User: The target is a Mov34/MPN/PAD-1 family protein from an uncultured bacterium.

Target sequence: MEIEREVYRQIVGEANGAAPLECSGYLAGVGKKITHAYPMKNMDQSRVHFSLDPGEQFATIKKIRKEKLKVLAVYHSHPETPARPSEEDIRLAYDSEISYVIVSLCGEREAVRSYQIHNGQATPEELTIL

Starting nanobody, numbered sequentially: QVQLQESGGGLVQAGGSLRLSCAASAAGVRLGFMGWYRQAPGKERAAAAAAIGGRPIYAADSVKGRFTISRDNAKNTVYLQMNSLKPEDTAVYYCAAGRNPYIPPEYWGQGTQVTVSS

Backbone model:
């Protein structure tokens, strides 16, 4: 998975601006290259899991398709925990083709990690900043 | 192969109530997300209420306090209790479901008409 530097900076900025609350949204692009971020309200605001606003989700998917892009990942931030999916996120994530990108602010600097989640198991995925 | 069947729509006077049901035929497929979307005349389809694993997670501001979503996980059935109905609630109501709540709903019903007369 590749991510444009401007998009990387955008999601890190969103995470910093929302802290101590979580930010979330979709990452979209072409092939395996993330070129756009679409922020969406995190409806749950819990430390256990996040959820996307279903109203914004539908409108956002329509916009992504109109721009001839596809959803490559869902992202959210961890203001106080490492860049790892929660047990709840893993349990709720059924097999899908999208990646799970986590922005952590808990360390000395931000950490952005990408995961595939299959069969209740999270596997790290390489994320290359262009 | 997932099929969704809505029922319970119809004509009701303002202030009345309706209960929509959506039964999922989901052999071998676990549905983590189920919800109700609606499309009023001349409007885009929008989310009305949604649940993850039987827990309500969303209600649109326009229906909050009036609509209650519930889910029977054993029957793979979701319900929408609609109280204090208003003419602006007139819409086609669609059941939607997916395996993963973090992606768009994968499965949609055919829709059921709700008409609220003044």

All structures and binding outcomes here are computed by a model, and none is measured.

The first trial is P104T, in the nanobody's CDR3. What happens?

Reply: Predicted affinity is far lower. Pro104 rests against the target's Ile61, and with threonine the model cannot place the nanobody reliably. Proline's ring restricts the backbone, so it may both shape the loop and supply a nonpolar contact.

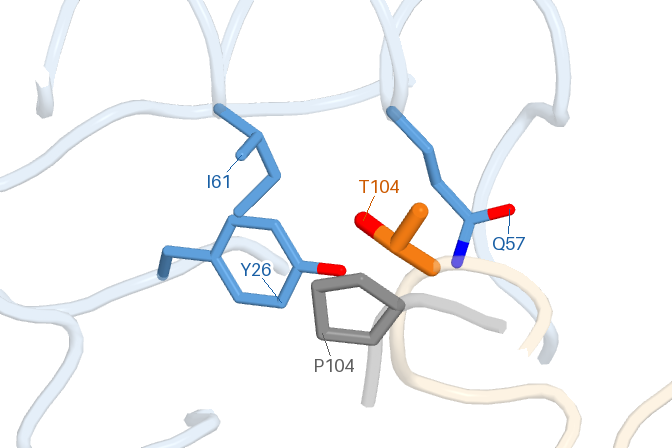
P104T near target Tyr26, Gln57 and Ile61, with the old side chain gray, the new one orange and target residues blue. Only one of the repeated predictions is pictured each time, with dashes for its possible hydrogen bonds; only those that persist from model to model count as bonds in the text.

User: What about Y58H/R99L, in CDR2 and CDR3?

Reply: It ranks worse than the start. The binder's Tyr58 lies against target Pro54, while its Arg99 only grazes Leu92, Tyr94 and Asp95. The variant has no dependable docked structure, and the effects of the smaller ring and the lost charge cannot be separated.

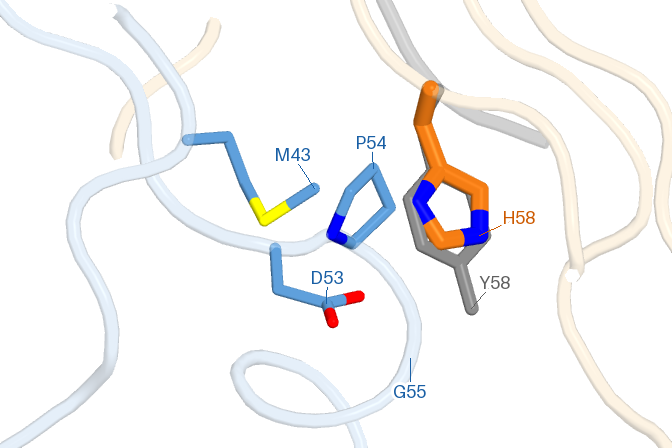
Y58H with target Met43, Asp53, Pro54 and Gly55.

User: And I103S/P104V, side by side in CDR3?

Reply: By the model, this is far less likely to bind. In the starting design, Ile103 touches the target's Ile98 and hydrogen-bonds to Gln57 through its backbone, while Pro104 meets Ile61. The variant's placement is uncertain. Shrinking a hydrophobic side chain or freeing the backbone could each contribute.

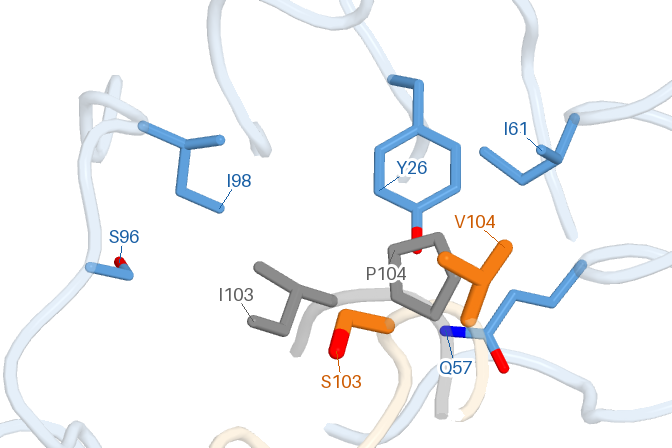
I103S/P104V overlaid on the earlier design's pose, with target Tyr26, Gln57, Ile61, Ser96 and Ile98.

User: How does Y58N/N100L fare?

Reply: The predicted effect is strongly negative. The binder's Asn100 sits against target Ala93 and hydrogen-bonds to Ser96 and Tyr100, bonds a leucine side chain cannot make. Position 58 also gives up the ring that meets Pro54. No reliable complex emerges, and either loss may matter.

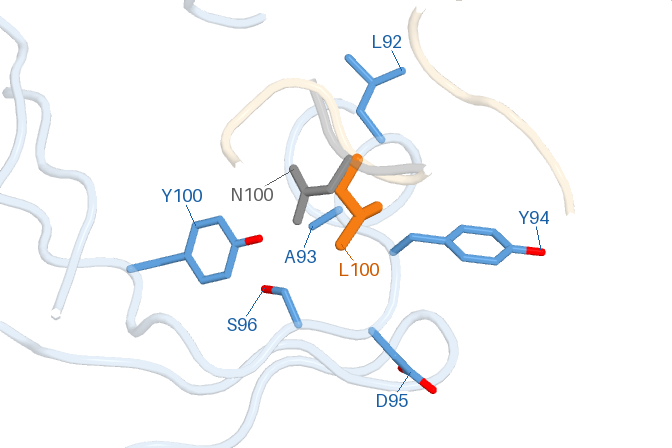
N100L overlaid on the earlier design's pose, with target Leu92, Ala93, Tyr94, Asp95, Ser96 and Tyr100.

User: Next is I57T/Y102T.

Reply: This ranks far worse, with no trustworthy placement. Ile57 in CDR2 only brushes the target's Met43 and Ser51. Tyr102 in CDR3 nestles among target Phe50, Asp89, Leu92 and Tyr100, hydrogen-bonding to Tyr26, Asp89 and the Phe50 backbone. Threonine probably cannot fill that space, though the pairing leaves the cause unproven.

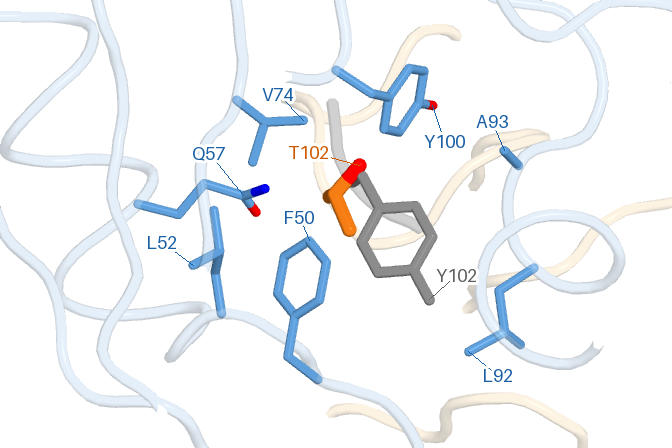
Y102T with target Phe50, Leu52, Gln57, Val74, Leu92, Ala93 and Tyr100.

User: What does P101Y/P105D do in CDR3?

Reply: Predicted affinity is higher, making this the best design so far. Pro101 touched only the target's Leu92. Tyr101 also reaches Leu52, hydrogen-bonding to its backbone, and uses its own backbone to bond with Gln57 and Leu92, helped by an amide hydrogen that proline lacks. Pro105 skimmed Gln57, whereas Asp105 forms a salt bridge with target Arg65.

Nearby, the binder's Tyr102 trades its hydrogen bonds to Phe50 and Asp89 for packing against Leu52 and Val74. Ile103 loses its bond to Gln57 and gains Val71. Both mutations carry forward, and either could explain the gain.

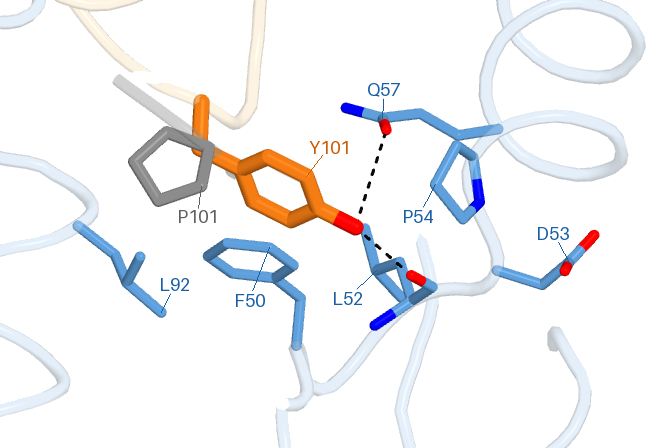
P101Y with target Phe50, Leu52, Asp53, Pro54, Gln57 and Leu92.

User: From there, what about G32I/Y101F?

Reply: It ranks far better and becomes the best design so far. Gly32 in CDR1 had no stable contact, while Ile32 leans on the target's Tyr94. Phe101 gives up the hydroxyl bond to Leu52 but keeps its backbone bonds, and lies among target Phe50, Leu52, Pro54 and Leu92. The binder's Arg99 also settles against Asp95. Both new side chains seem suited to these largely nonpolar surfaces, though their shares are unknown.

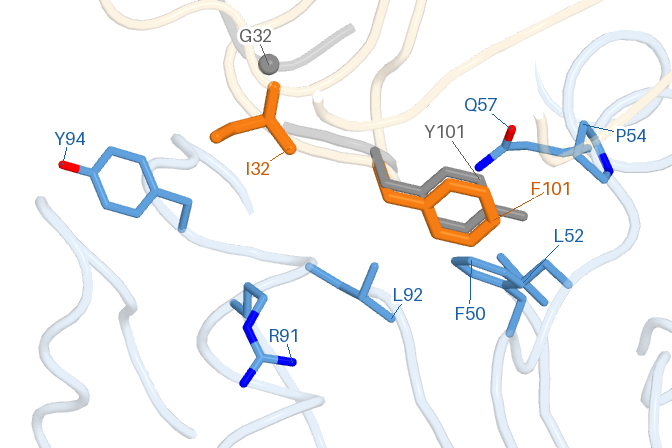
G32I/Y101F with target Phe50, Leu52, Pro54, Gln57, Arg91, Leu92 and Tyr94.

User: How does Y58K compare with that design?

Reply: Predicted affinity is about the same, so the mutation is not kept. Tyr58 covers the target's Pro54 and Gly55, while lysine only grazes Met43 and Pro54. The binder's Ala47 and Ala50 move onto Pro54 as Phe101 leaves it, and Ile52 and Ile57 lose target Phe50, with Ile52 finding Leu92. This reshuffling may compensate for the missing ring.

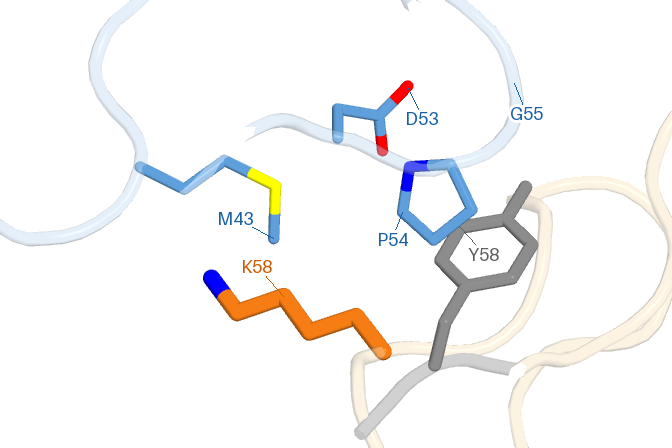
Y58K with target Met43, Asp53, Pro54 and Gly55.

User: What happens with P104V alone?

Reply: The predicted effect is negative. Pro104 contacts the target's Gln57 and Ile61, and valine keeps Gln57 but exchanges Ile61 for Phe58. New contacts from the binder's Tyr58 to Asp53 and Phe101 to Gln57 do not rescue it. Threonine also fared poorly here, which suggests that proline's shape matters beyond its being nonpolar.

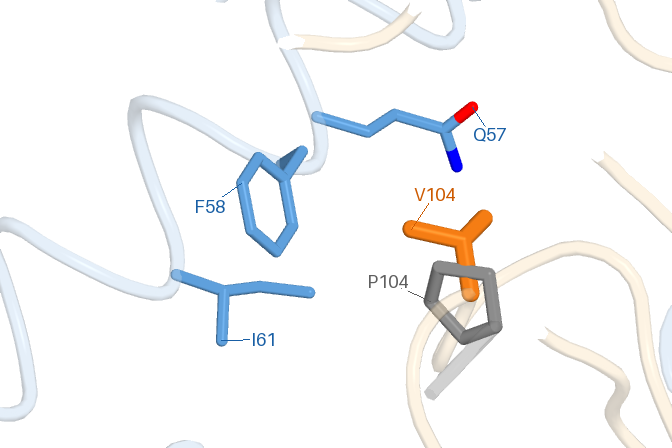
P104V with target Gln57, Phe58 and Ile61.

User: And R30S/D105E, in CDR1 and CDR3?

Reply: The model makes this less likely to bind. Arg30 lies against the target's Tyr94, which serine hardly reaches. Glu105 still touches Phe58 but lacks Asp105's salt bridge to Arg65, so keeping the charge does not preserve the pairing. The binder's Ile32 gains Leu92, while Ile52 loses Phe50 and Pro104 loses Ile61. Either mutation could be responsible.

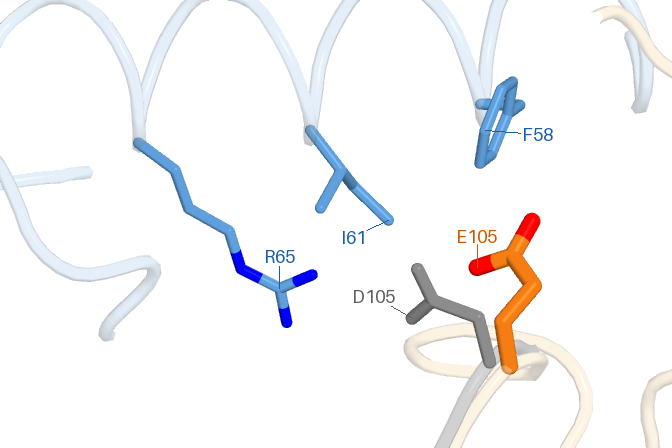
D105E with target Phe58, Ile61 and Arg65.

User: What comes of I57T/R99N?

Reply: Predicted affinity falls sharply. In the best design so far, Arg99 forms salt bridges with the target's Asp95 and Glu97. Asparagine still touches Asp95 and hydrogen-bonds to its backbone, but has no charge to offer. Thr57 loses isoleucine's contact with target Phe50. The binder's Ile32, Arg45 and Asn100 also lose contacts with Tyr94, Lys62 and Ala93, respectively, so the disruption extends beyond the mutated sites.

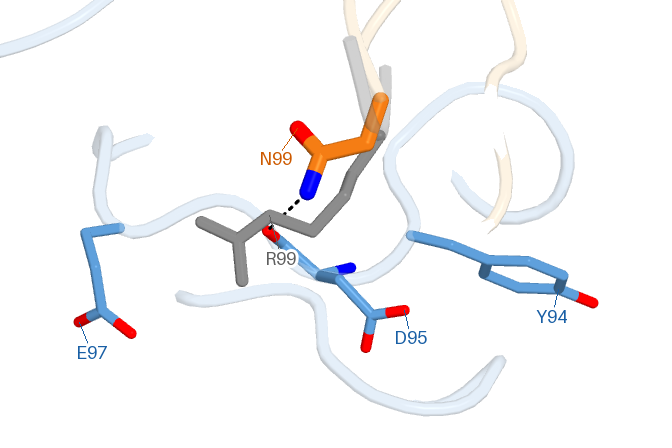
R99N with target Tyr94, Asp95 and Glu97.

User: What about R99Y by itself?

Reply: It ranks far worse. Tyrosine only skims the target's Tyr94 and Asp95, the salt bridges disappear, and the binder's Ile32 loses Tyr94. This trial isolates position 99, and suggests that bulk cannot replace a positive charge beside this acidic loop.

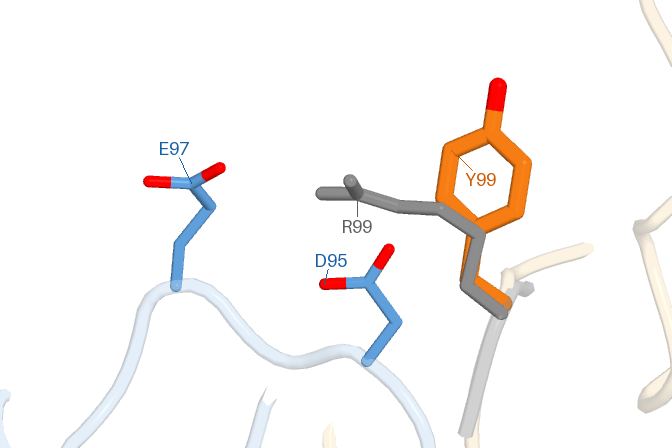
R99Y with target Asp95 and Glu97.

User: How does I52V do in CDR2?

Reply: The predicted effect is roughly neutral, and Ile52 stays. Valine touches the target's Phe50 just as isoleucine does, and the binder's Ile57 picks up Pro54. The extra carbon of isoleucine appears to matter little here.

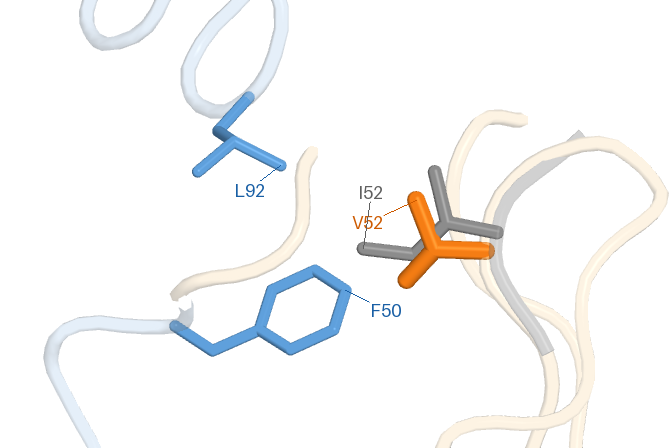
I52V with target Phe50 and Leu92.

User: And R30K?

Reply: It ranks about level with the best design so far and is not adopted. Lysine keeps arginine's contact with the target's Tyr94, although the binder's Ile52 loses Phe50. Either long, positively charged side chain seems able to lie against that ring.

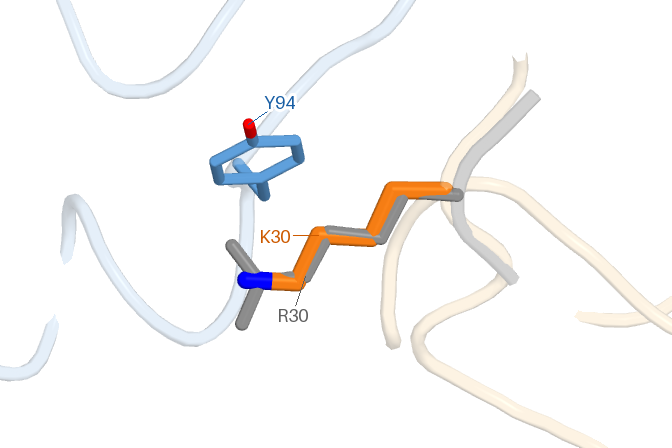
R30K with target Tyr94.

User: Next comes R99N/Y102H.

Reply: This is much less likely to bind, by the model, which finds no convincing placement. Tyr102 sits among the target's Leu52, Val74, Leu92, Ala93 and Tyr100, with a backbone bond to Tyr26. The smaller, more polar histidine may fit that pocket poorly. However, Arg99's salt bridges go too, so the drop cannot be assigned to position 102.

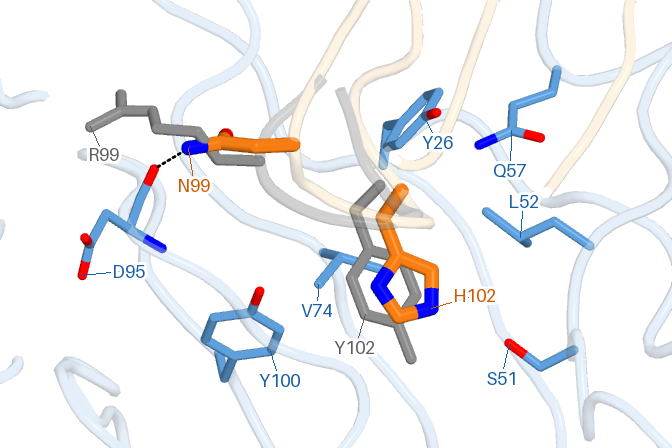
R99N/Y102H with target Tyr26, Ser51, Leu52, Gln57, Val74, Asp95 and Tyr100.

User: What does R99T give?

Reply: Predicted affinity is lower. Threonine hardly reaches the target's Asp95 and cannot form arginine's salt bridges. The binder's Ile32 again loses Tyr94, and Asn100 loses its hydrogen bond to Ser96. Arginine may therefore steady neighboring contacts as well as pair with the acidic residues.

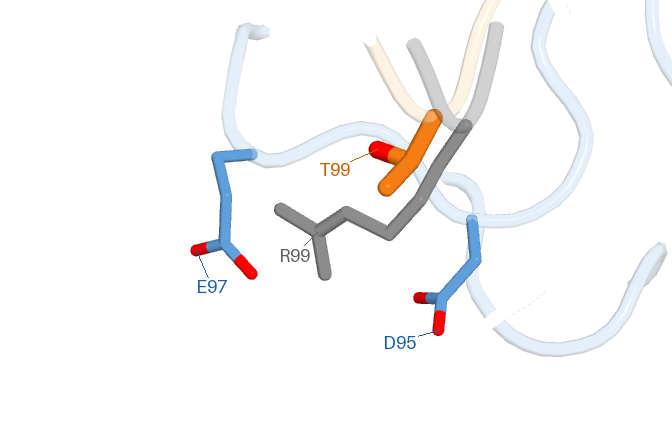
R99T with target Asp95 and Glu97.

User: How about F33I, in CDR1?

Reply: The predicted effect is positive, and this becomes the best design so far. Phe33 has no lasting target contact, Ile33 only brushes Gln57, and the binder's Ile57 gains Pro54. These small changes do not clearly explain the result. The smaller side chain may help the surrounding loops settle.

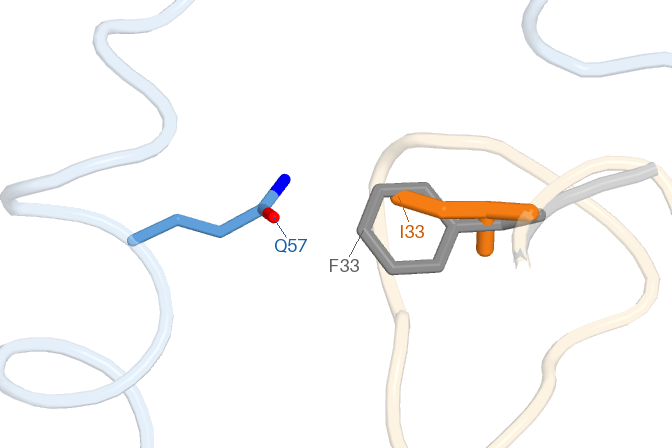
F33I with target Gln57.

User: And I57T/I103K on that design?

Reply: It ranks far worse. Thr57 gives up isoleucine's contact with target Pro54. Lys103 forms a salt bridge with Glu97 but abandons Val71 and Ile98, which Ile103 rests against. The binder's Tyr58 gains Asp53, while Arg99 loses its packing against Asp95 and Phe101 loses Pro54. The new charge pair apparently cannot offset these losses, though neither mutation is isolated.

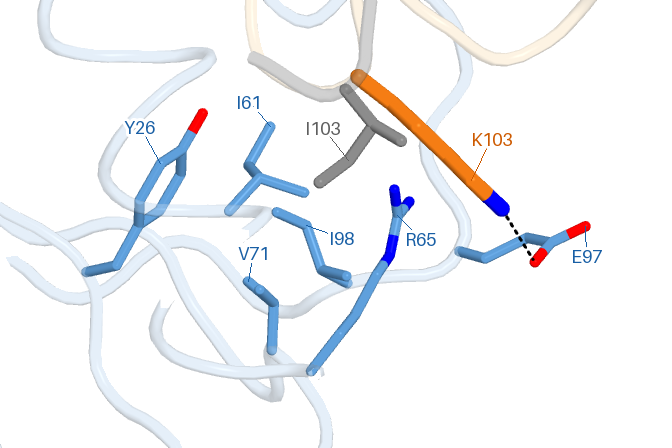
I103K with target Tyr26, Ile61, Arg65, Val71, Glu97 and Ile98.

User: Which design is best overall?

Reply: The one carrying G32I/F33I/P101F/P105D relative to the start. Its predicted affinity is far higher than the starting nanobody's, and the model is confident in its interface.

Final sequence: QVQLQESGGGLVQAGGSLRLSCAASAAGVRLIIMGWYRQAPGKERAAAAAAIGGRPIYAADSVKGRFTISRDNAKNTVYLQMNSLKPEDTAVYYCAAGRNFYIPDEYWGQGTQVTVSS

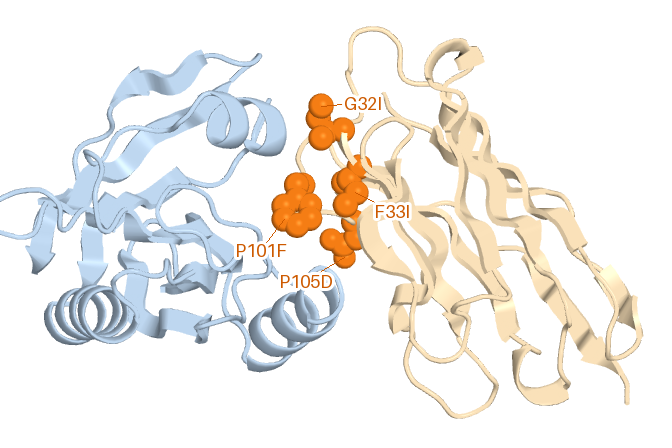
The whole final complex, with the target pale blue, the binder pale orange and side chains that differ from the start as orange spheres.

User: What does this target want from a binder?

Reply: The predictions favor a CDR3 with a hydrophobic center and charged ends. The binder's Phe101 covers target Leu52, Pro54 and Leu92, Tyr102 fills the pocket by Val74 and Tyr100, and Ile103 meets Val71 and Ile98. Pro104 sits against Ile61, and Asn100 supplies hydrogen bonds to Asp95 and Ser96. At the ends, Arg99 pairs with the target's Asp95 and Glu97, and Asp105 with Arg65.

Outside CDR3, the model favors isoleucine at binder positions 32 and 33, with Ile32 and a long basic residue at 30 against target Tyr94. Framework Tyr37, Arg45 and Trp108 gather around the target's Phe58, and Glu44 pairs with Lys62 and Lys66, although no trial tests these. Valine is tolerated at binder position 52, and lysine at 58.

The clearest predicted penalties come from replacing Arg99 with an uncharged residue or replacing Pro104. The predictions also disfavor leucine at 100, smaller or more polar residues at 57, 102 and 103, and serine at 30 with glutamate at 105, but that evidence comes only from paired mutations.